Side-chain replacements in a minibinder against the ANKRD27 VPS9 domain

The starting design was a 65-residue minibinder, an N-terminal loop followed by two helices, lying against a largely helical face of the VPS9 domain of human ankyrin repeat domain-containing protein 27. All structures and outcomes here came from computing and comparing predicted complexes, not from measurement.

Target sequence: ASEDAAFNKITRSLQDLQQKDIGVKPEFSFNIPRAKRELAQLNKCTSPQQKLVCLRKVVQLITQSPSQRVNLETMCADDLLSVLLYLLVKTEIPNWMANLSYIKNFRFSSLAKDELGYCLTSFEAAIEYIRQGSLSAKP

Starting binder sequence: MRKILSPKAREILKEFLRVQRLYSKEYKEAKNKGDKKLLEKLDKKYDKIFDGLRREFREEIRKNR

Folding the sequences together gives this model.
């Protein structure tokens, strides 16, 4: 509860954030509106597995391109994180810390060892970057 | 140049993806053979490896603050 309030205070202060401010490359921005709509469904997911699938779908949408195929192996981690940072700030989810705790306390199946684990870890890194105030020091 | 991740954190994520590919390949081969005992062994092996990588990663991303 207090962790979520602190996180929300930071993201609220960043509502004017633009993709260019954090270096989101144009080839990853095409599907951001779809990715944002998918991420906005997170609180409608009723199980940790469904929430993980939601996070994977967000990442999959980011890597889709009408002009080229991109996948997690070819995408620079900083490029992925830049899009996730933008989405975390612009998608108003009041309980990110609670969602993260809920997912992490669940014992994962073998599917969590694949792309789902990487997606979760990537979101954790982005959330931590925001929590530390690193975006607030920009511009 | 954007520096969201430290060089060490970036290398841990690269290792995560490399290990994920190995796990996926070994799991698919064992599943195609129907070898349930091998699937269980692979899950135990890779659980330990992934838990270690996630722990190292969390430690590394928290250091920068």

In the binder's loop, Ile4 rested among target Leu81, Ser82, Leu85 and Tyr129, while the main chain of Ile4 and Leu5 hydrogen-bonded to target Asp78. The first helix paired Arg10 with that same aspartate and gathered Leu13, Phe16 and Leu17 around target Tyr118. The second helix set Asp47 and Phe50 against target Lys113, and Phe57 and Ile61 along target Thr121, Ala125 and Glu128. Each trial modified the best design so far, the incumbent, and was judged against it.

1. Ile4Val + Leu17Ile ranked lower than the starting design. Both original side chains had lain against hydrophobic target residues, Ile4 by Leu81 and Leu85, and Leu17 by Leu72 and Tyr118. Valine has less reach than isoleucine, and isoleucine branches closer to the backbone than leucine, so either could have spoiled a fit. The variant could not be placed reliably, however, leaving no new contacts to interpret.

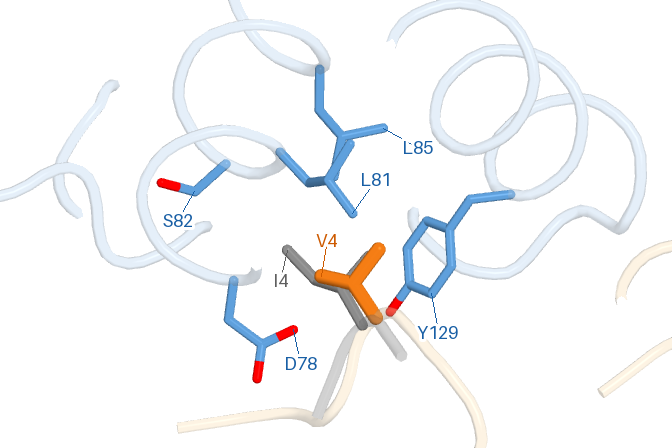
Binder Ile4Val, with the old side chain in gray, the new one in orange, and target Asp78, Leu81, Ser82, Leu85 and Tyr129 in blue. These views use one predicted model apiece and draw its polar contacts as dashes; some don't hold up in repeat predictions, and the text doesn't count them.

2. Phe50Trp + Arg65Tyr was a poorer predicted binder, and the starting design stayed. Binder Phe50 had leaned on target Lys113, and the terminal Arg65 on target Gln132. The replacements enlarged one ring and exchanged a flexible cation for another ring, but the modelled placement was too uncertain to show which mattered.

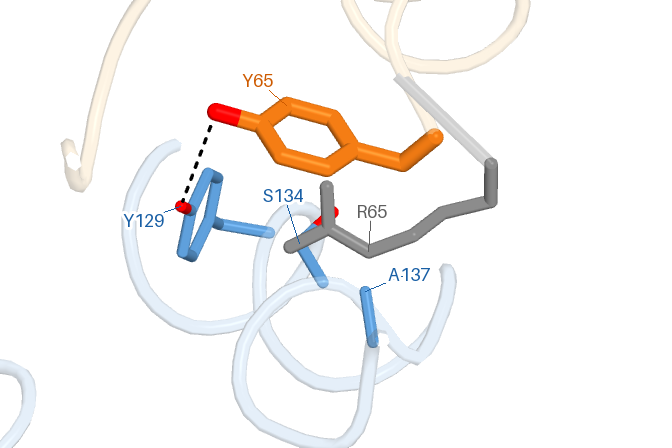
Arg65Tyr near target Tyr129, Ser134 and Ala137, with the old binder superimposed on the new pose.

3. Leu17Arg left predicted affinity about the same and was not kept. The arginine gave up leucine's contact with target Leu72 but stayed against target Tyr118, to which its main chain now hydrogen-bonded. The binder shifted, and its Leu13 lost that tyrosine. Arginine's long aliphatic stem can probably stand in for part of a leucine here.

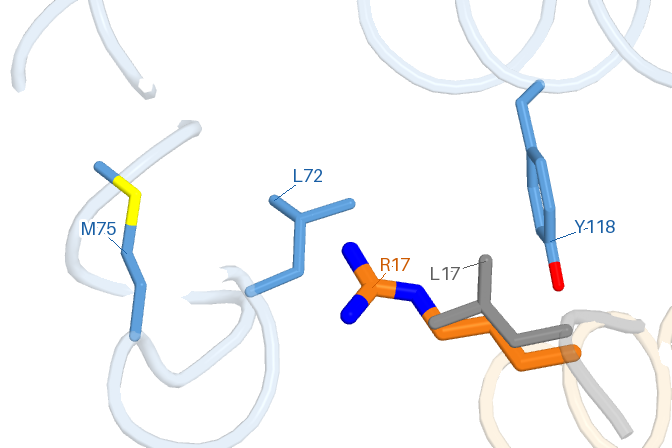
Leu17Arg beside target Leu72, Met75 and Tyr118.

4. Phe16Ile + Leu17Arg ranked higher and became the incumbent. Binder Phe16 had covered target Gly117 and Tyr118, whereas isoleucine only grazed Tyr118 and Thr121. Binder Arg17 again lay on target Tyr118, and binder Arg21 lost its salt bridge to target Glu73. Since Leu17Arg alone had been neutral, the gain pointed to Phe16Ile, at least alongside the arginine. Perhaps the ring had crowded the target helix, though the contacts did not establish this.

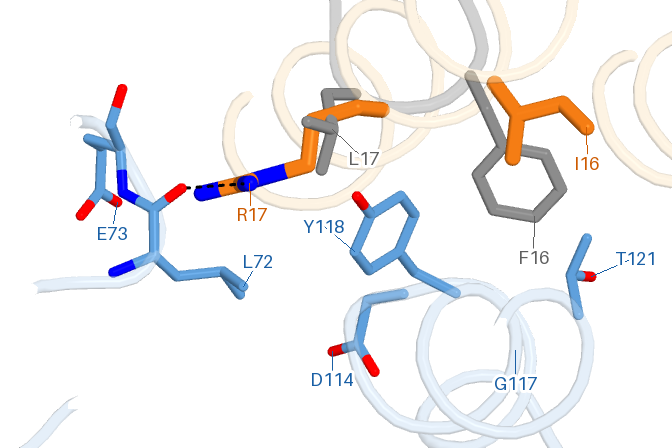
Phe16Ile and Leu17Arg with target Leu72, Glu73, Gly117, Tyr118 and Thr121.

5. Ser24Gly + Tyr27Ser ranked level with the incumbent, which was retained. Binder Ser24 had brushed target Asp114, and binder Tyr27 had rested on target Ser110. Neither smaller residue held a lasting contact, suggesting that this end of the first helix contributed little in that pose.

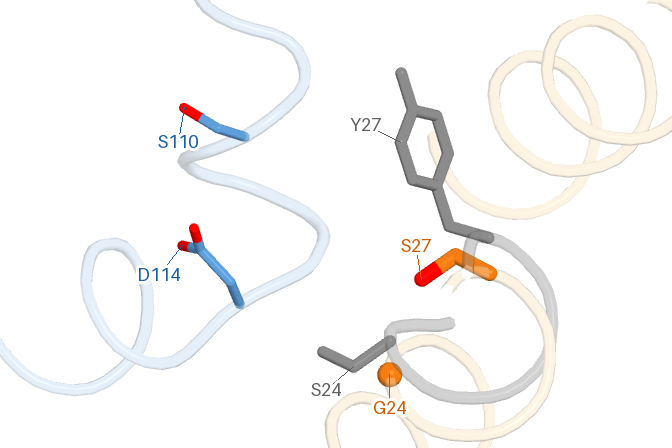
Ser24Gly and Tyr27Ser with target Ser110 and Asp114.

6. With Asp47Tyr + Phe50Val, predicted affinity was lower, and the pair was dropped. Target Lys113 had been held by a salt bridge from binder Asp47 and by the ring of binder Phe50. The tyrosine only skimmed target Arg107 and Lys113, and the valine found no consistent partner. The binder also moved, losing the main-chain bond from its Ile4 to target Asp78. Releasing the lysine with little in return plausibly contributed.

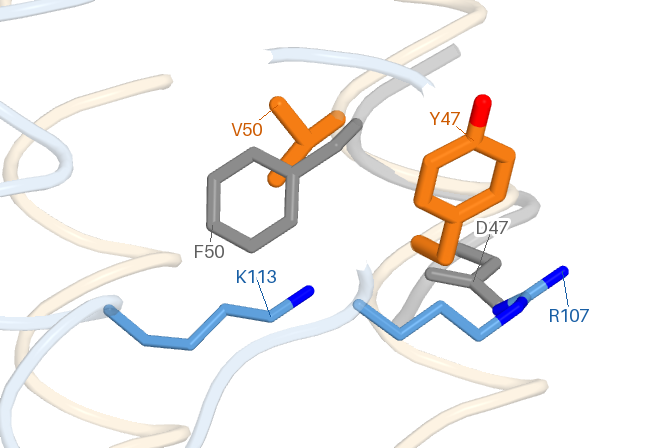
Asp47Tyr and Phe50Val near target Arg107 and Lys113, with the old binder superimposed on the new pose.

7. Ile4Leu + Gln20Arg ranked lower and was set aside. Leucine preserved the contacts of isoleucine and added a main-chain hydrogen bond to target Tyr129. Binder Gln20 had lain on target Asp114 and Glu115; in a shifted pose, arginine instead reached the backbone of target Leu111 and lay over Gly117 and Tyr118. It formed no salt bridge with either acid and may have been too long for the site, but its effect was not isolated.

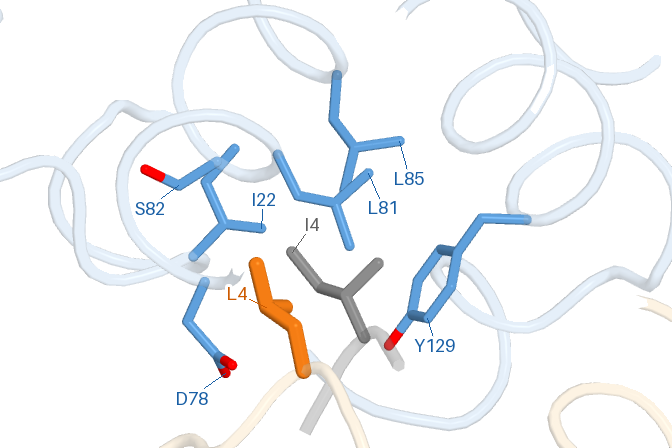
Ile4Leu among target Asp78, Leu81, Ser82, Leu85 and Tyr129.

8. Gln20Asp + Arg58Ile was a better predicted binder, and both replacements were carried forward. The aspartate hydrogen-bonded to the backbone of target Asp114, Glu115, Gly117 and Tyr118, where a loop runs into a helix. Such sites expose amide groups that suit a short carboxylate. Binder Ile58 made no stable contact but removed a positive charge from beside target Lys104. Either change could have helped. Meanwhile binder Arg17 and Arg21 gained salt bridges to target Glu115, and binder Asp47 and Phe50 left target Lys113.

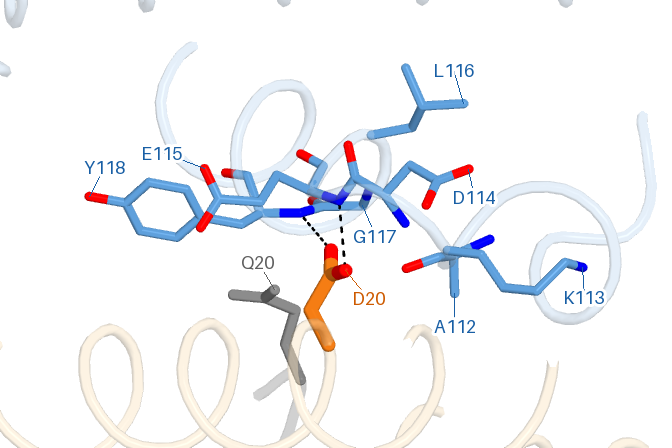
Gln20Asp beside the target stretch from Ala112 to Tyr118.

9. Predicted affinity was higher with Leu13Met + Asp47Tyr, which became the incumbent. Binder Leu13 had touched target Tyr118 and Thr121; the longer, flexible methionine kept Tyr118 and reached Ala77, Leu81 and Ser122. Binder position 47 traded a salt bridge to target Arg107 and a hydrogen bond to Ser109 for packing against target Phe108. The tyrosine thus had an aromatic partner it had lacked in trial 6, although its share of the gain could not be separated from the methionine's.

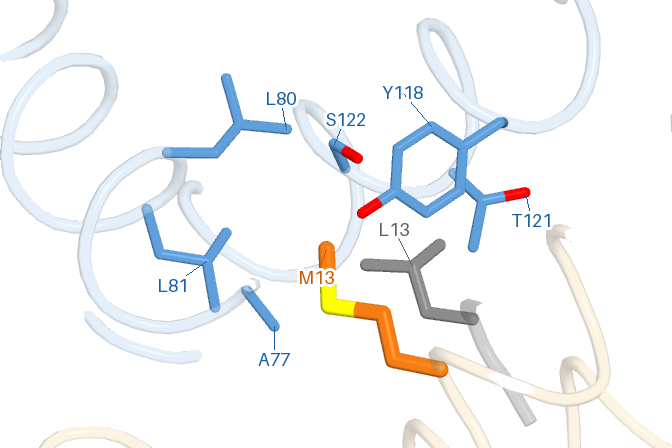
Leu13Met among target Ala77, Leu81, Tyr118, Thr121 and Ser122.

10. Ile4Tyr + Phe50Val was a comparable predicted binder and was not adopted. Tyrosine retained the packing of isoleucine and the main-chain bond to target Asp78, adding hydrogen bonds with target Ile22 and Tyr129. Valine lost the contact that binder Phe50 had made with target Phe108. Position 4 apparently had room for a ring, though a gain at one site might have masked a loss at the other.

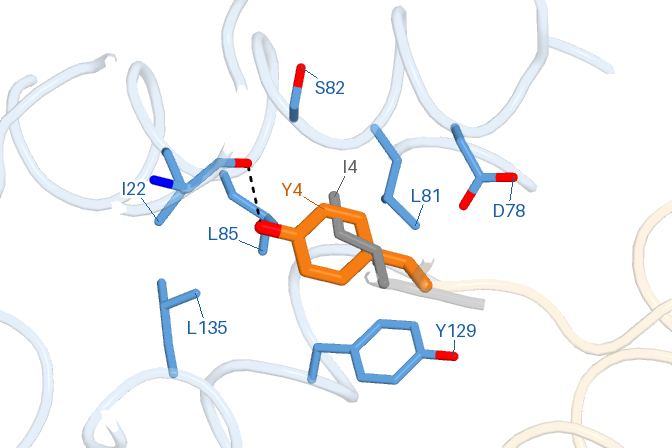
Ile4Tyr with target Ile22, Asp78, Leu81, Leu85 and Tyr129.

11. Arg2Tyr + Tyr46Leu ranked far lower, leaving the incumbent in place. Binder Arg2 had hydrogen-bonded to the backbone of target Asp21 and Ser134; tyrosine bonded to target Tyr129 instead. At binder position 46, leucine touched target Ala112 rather than Phe108. Binder Lys31 also came close to the like charge of target Lys113. Losing an aromatic contact was a plausible cost, but so were these polar changes.

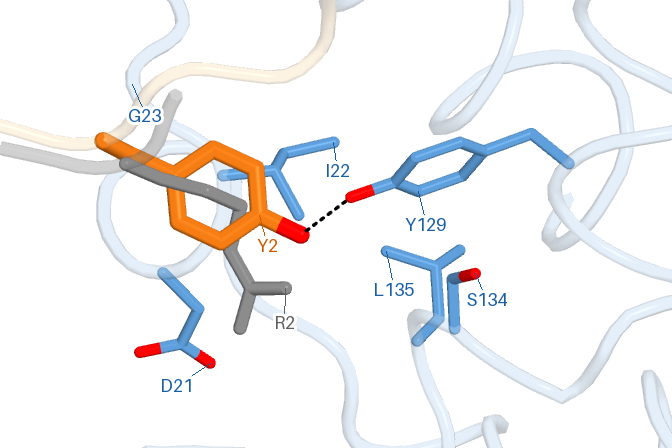
Arg2Tyr near target Asp21, Ile22, Tyr129 and Ser134.

12. Met13Phe gave a better predicted binder and was kept. The ring held methionine's contacts with target Ala77, Tyr118 and Ser122 but not with Leu81, and binder Leu5 lost target Ala77. The gain belonged to this single replacement, yet it brought no new partner. A flat, rigid side chain probably fitted the space beside target Tyr118 better, with less flexibility to lose on binding.

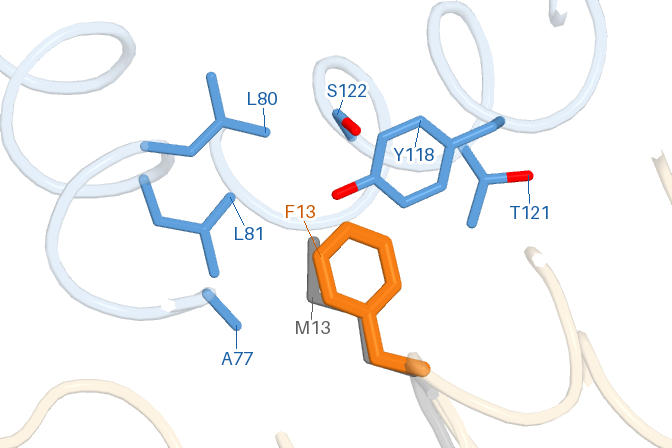
Met13Phe among target Ala77, Leu81, Tyr118 and Ser122.

13. With Ile4Pro, predicted affinity was far lower, and isoleucine stayed. Proline lost the packing against target Leu81, Ser82 and Leu85 and scarcely reached Tyr129. The main-chain bonds from binder residues 4 and 5 to target Asp78 disappeared, the pose changed, and binder Phe13 came off target Tyr118. Proline has no amide hydrogen to donate and restricts the backbone, so it probably undid the loop's polar and hydrophobic anchoring together.

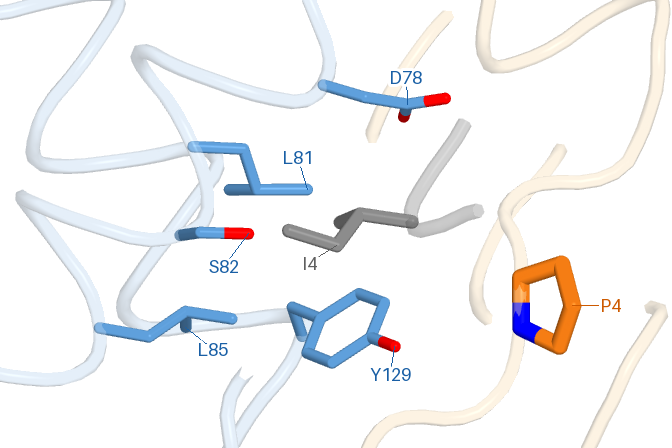
Ile4Pro with target Asp78, Leu81, Ser82, Leu85 and Tyr129.

14. Arg2Pro + Arg54Thr was a poorer predicted binder and was discarded. Proline sat more closely on target Ile22 than arginine had, but binder Ile4 lost its main-chain bond to target Asp78. Threonine removed a positive charge near target Lys104 at the price of the salt bridge from binder Arg54 to target Glu124. Either lost interaction might have outweighed the relief from repulsion.

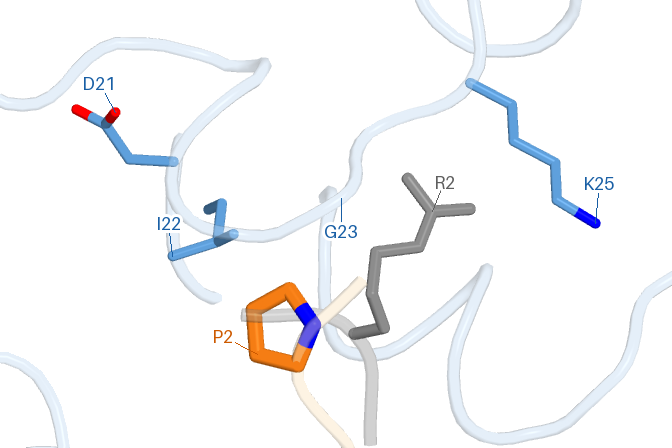
Arg2Pro near target Asp21, Ile22, Gly23 and Lys25.

15. Arg17Phe ranked about the same, so arginine remained. Phenylalanine kept the packing against target Leu72 and Tyr118 and leaned on Glu73, but gave up the salt bridges to target Glu73 and Glu115. As trial 3 had suggested, this hydrophobic patch with an acidic rim seemed to accept either a nonpolar side chain or a long cationic one.

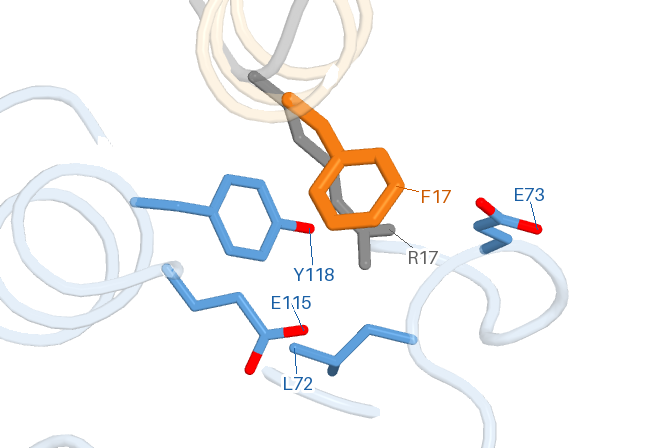
Arg17Phe beside target Leu72, Glu73, Glu115 and Tyr118.

16. Met1Ser + Lys3Gln ranked lower and was not retained. Binder Met1 had only brushed target Gly23, and binder Lys3 target Asp78 and Tyr129; afterwards just the light touch on Tyr129 remained. Such marginal contacts explained little. The cost may have been indirect, since hydrogen bonds were lost from binder Ile4 to target Asp78 and from binder Asp20 to target Tyr118.

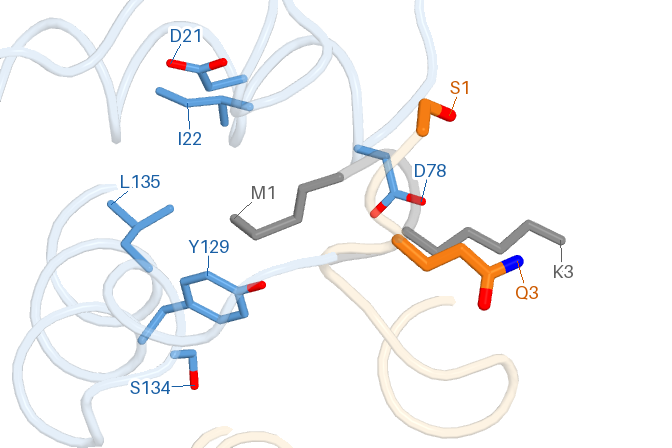
Met1Ser and Lys3Gln with target Asp21, Ile22, Asp78 and Tyr129.

17. Phe13Trp + Tyr27Met was a far poorer predicted binder, and the incumbent stood. Tryptophan kept target Ala77 and Tyr118 but exchanged Ser122 for Cys76, while binder Arg17 lost target Glu115 and Tyr118. Methionine held target Ala112 but lacked the tyrosine's contact with Ser109. The indole may have been too bulky for its site, although the loss at binder position 27 could also have counted.

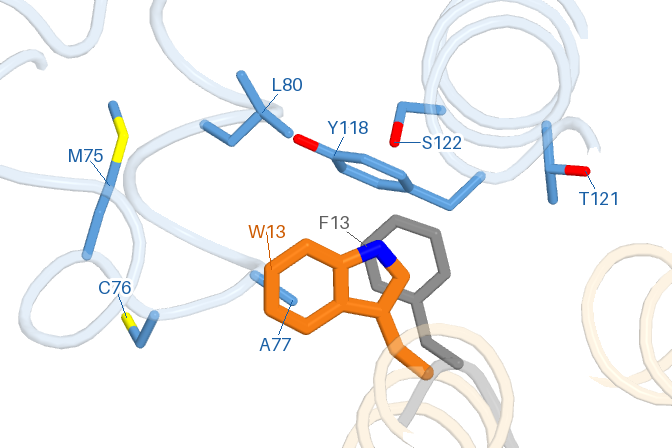
Phe13Trp among target Cys76, Ala77, Tyr118 and Ser122.

The best design overall came from trial 12 and ranked far higher than the start, with a confidently predicted interface. Its net replacements were Leu13Phe + Phe16Ile + Leu17Arg + Gln20Asp + Asp47Tyr + Arg58Ile.

Final binder sequence: MRKILSPKAREIFKEIRRVDRLYSKEYKEAKNKGDKKLLEKLDKKYYKIFDGLRREFIEEIRKNR

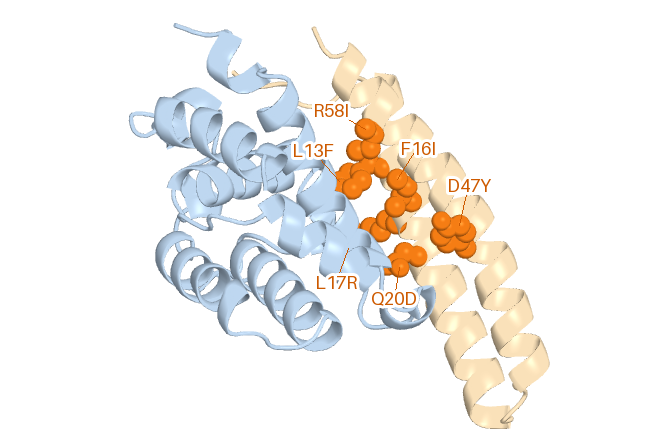
The whole final complex, with the target in pale blue, the binder in pale orange and side chains that differ from the start as orange spheres.

The predictions favored a binder loop whose main chain at positions 4 and 5 bonded to target Asp78, supported by binder Arg10, with a sizeable hydrophobic residue such as Ile4 against target Leu81, Leu85 and Tyr129. On the first helix they favored phenylalanine at 13 beside target Tyr118, and isoleucine over phenylalanine at 16, while 17 accepted leucine, arginine or phenylalanine. The best design also set a short carboxylate, binder Asp20, against the backbone of target Gly117 and Tyr118, and binder Arg17 and Arg21 against target Glu73 and Glu115.

On the second helix, the favored arrangement gathered aromatic Tyr46, Tyr47 and Phe50 around target Phe108, paired Arg54 with target Glu124, and laid nonpolar Phe57, Ile58 and Ile61 along the target helix from Thr121 to Tyr129. These preferences, like that for Asp20, rested on paired replacements or contacts alone. The clearest thing to avoid was proline at binder position 4. With less certainty, the predictions also disfavored tryptophan at 13, arginine at 20, losing the ring at 46, and N-terminal changes that loosened the hold on target Asp78.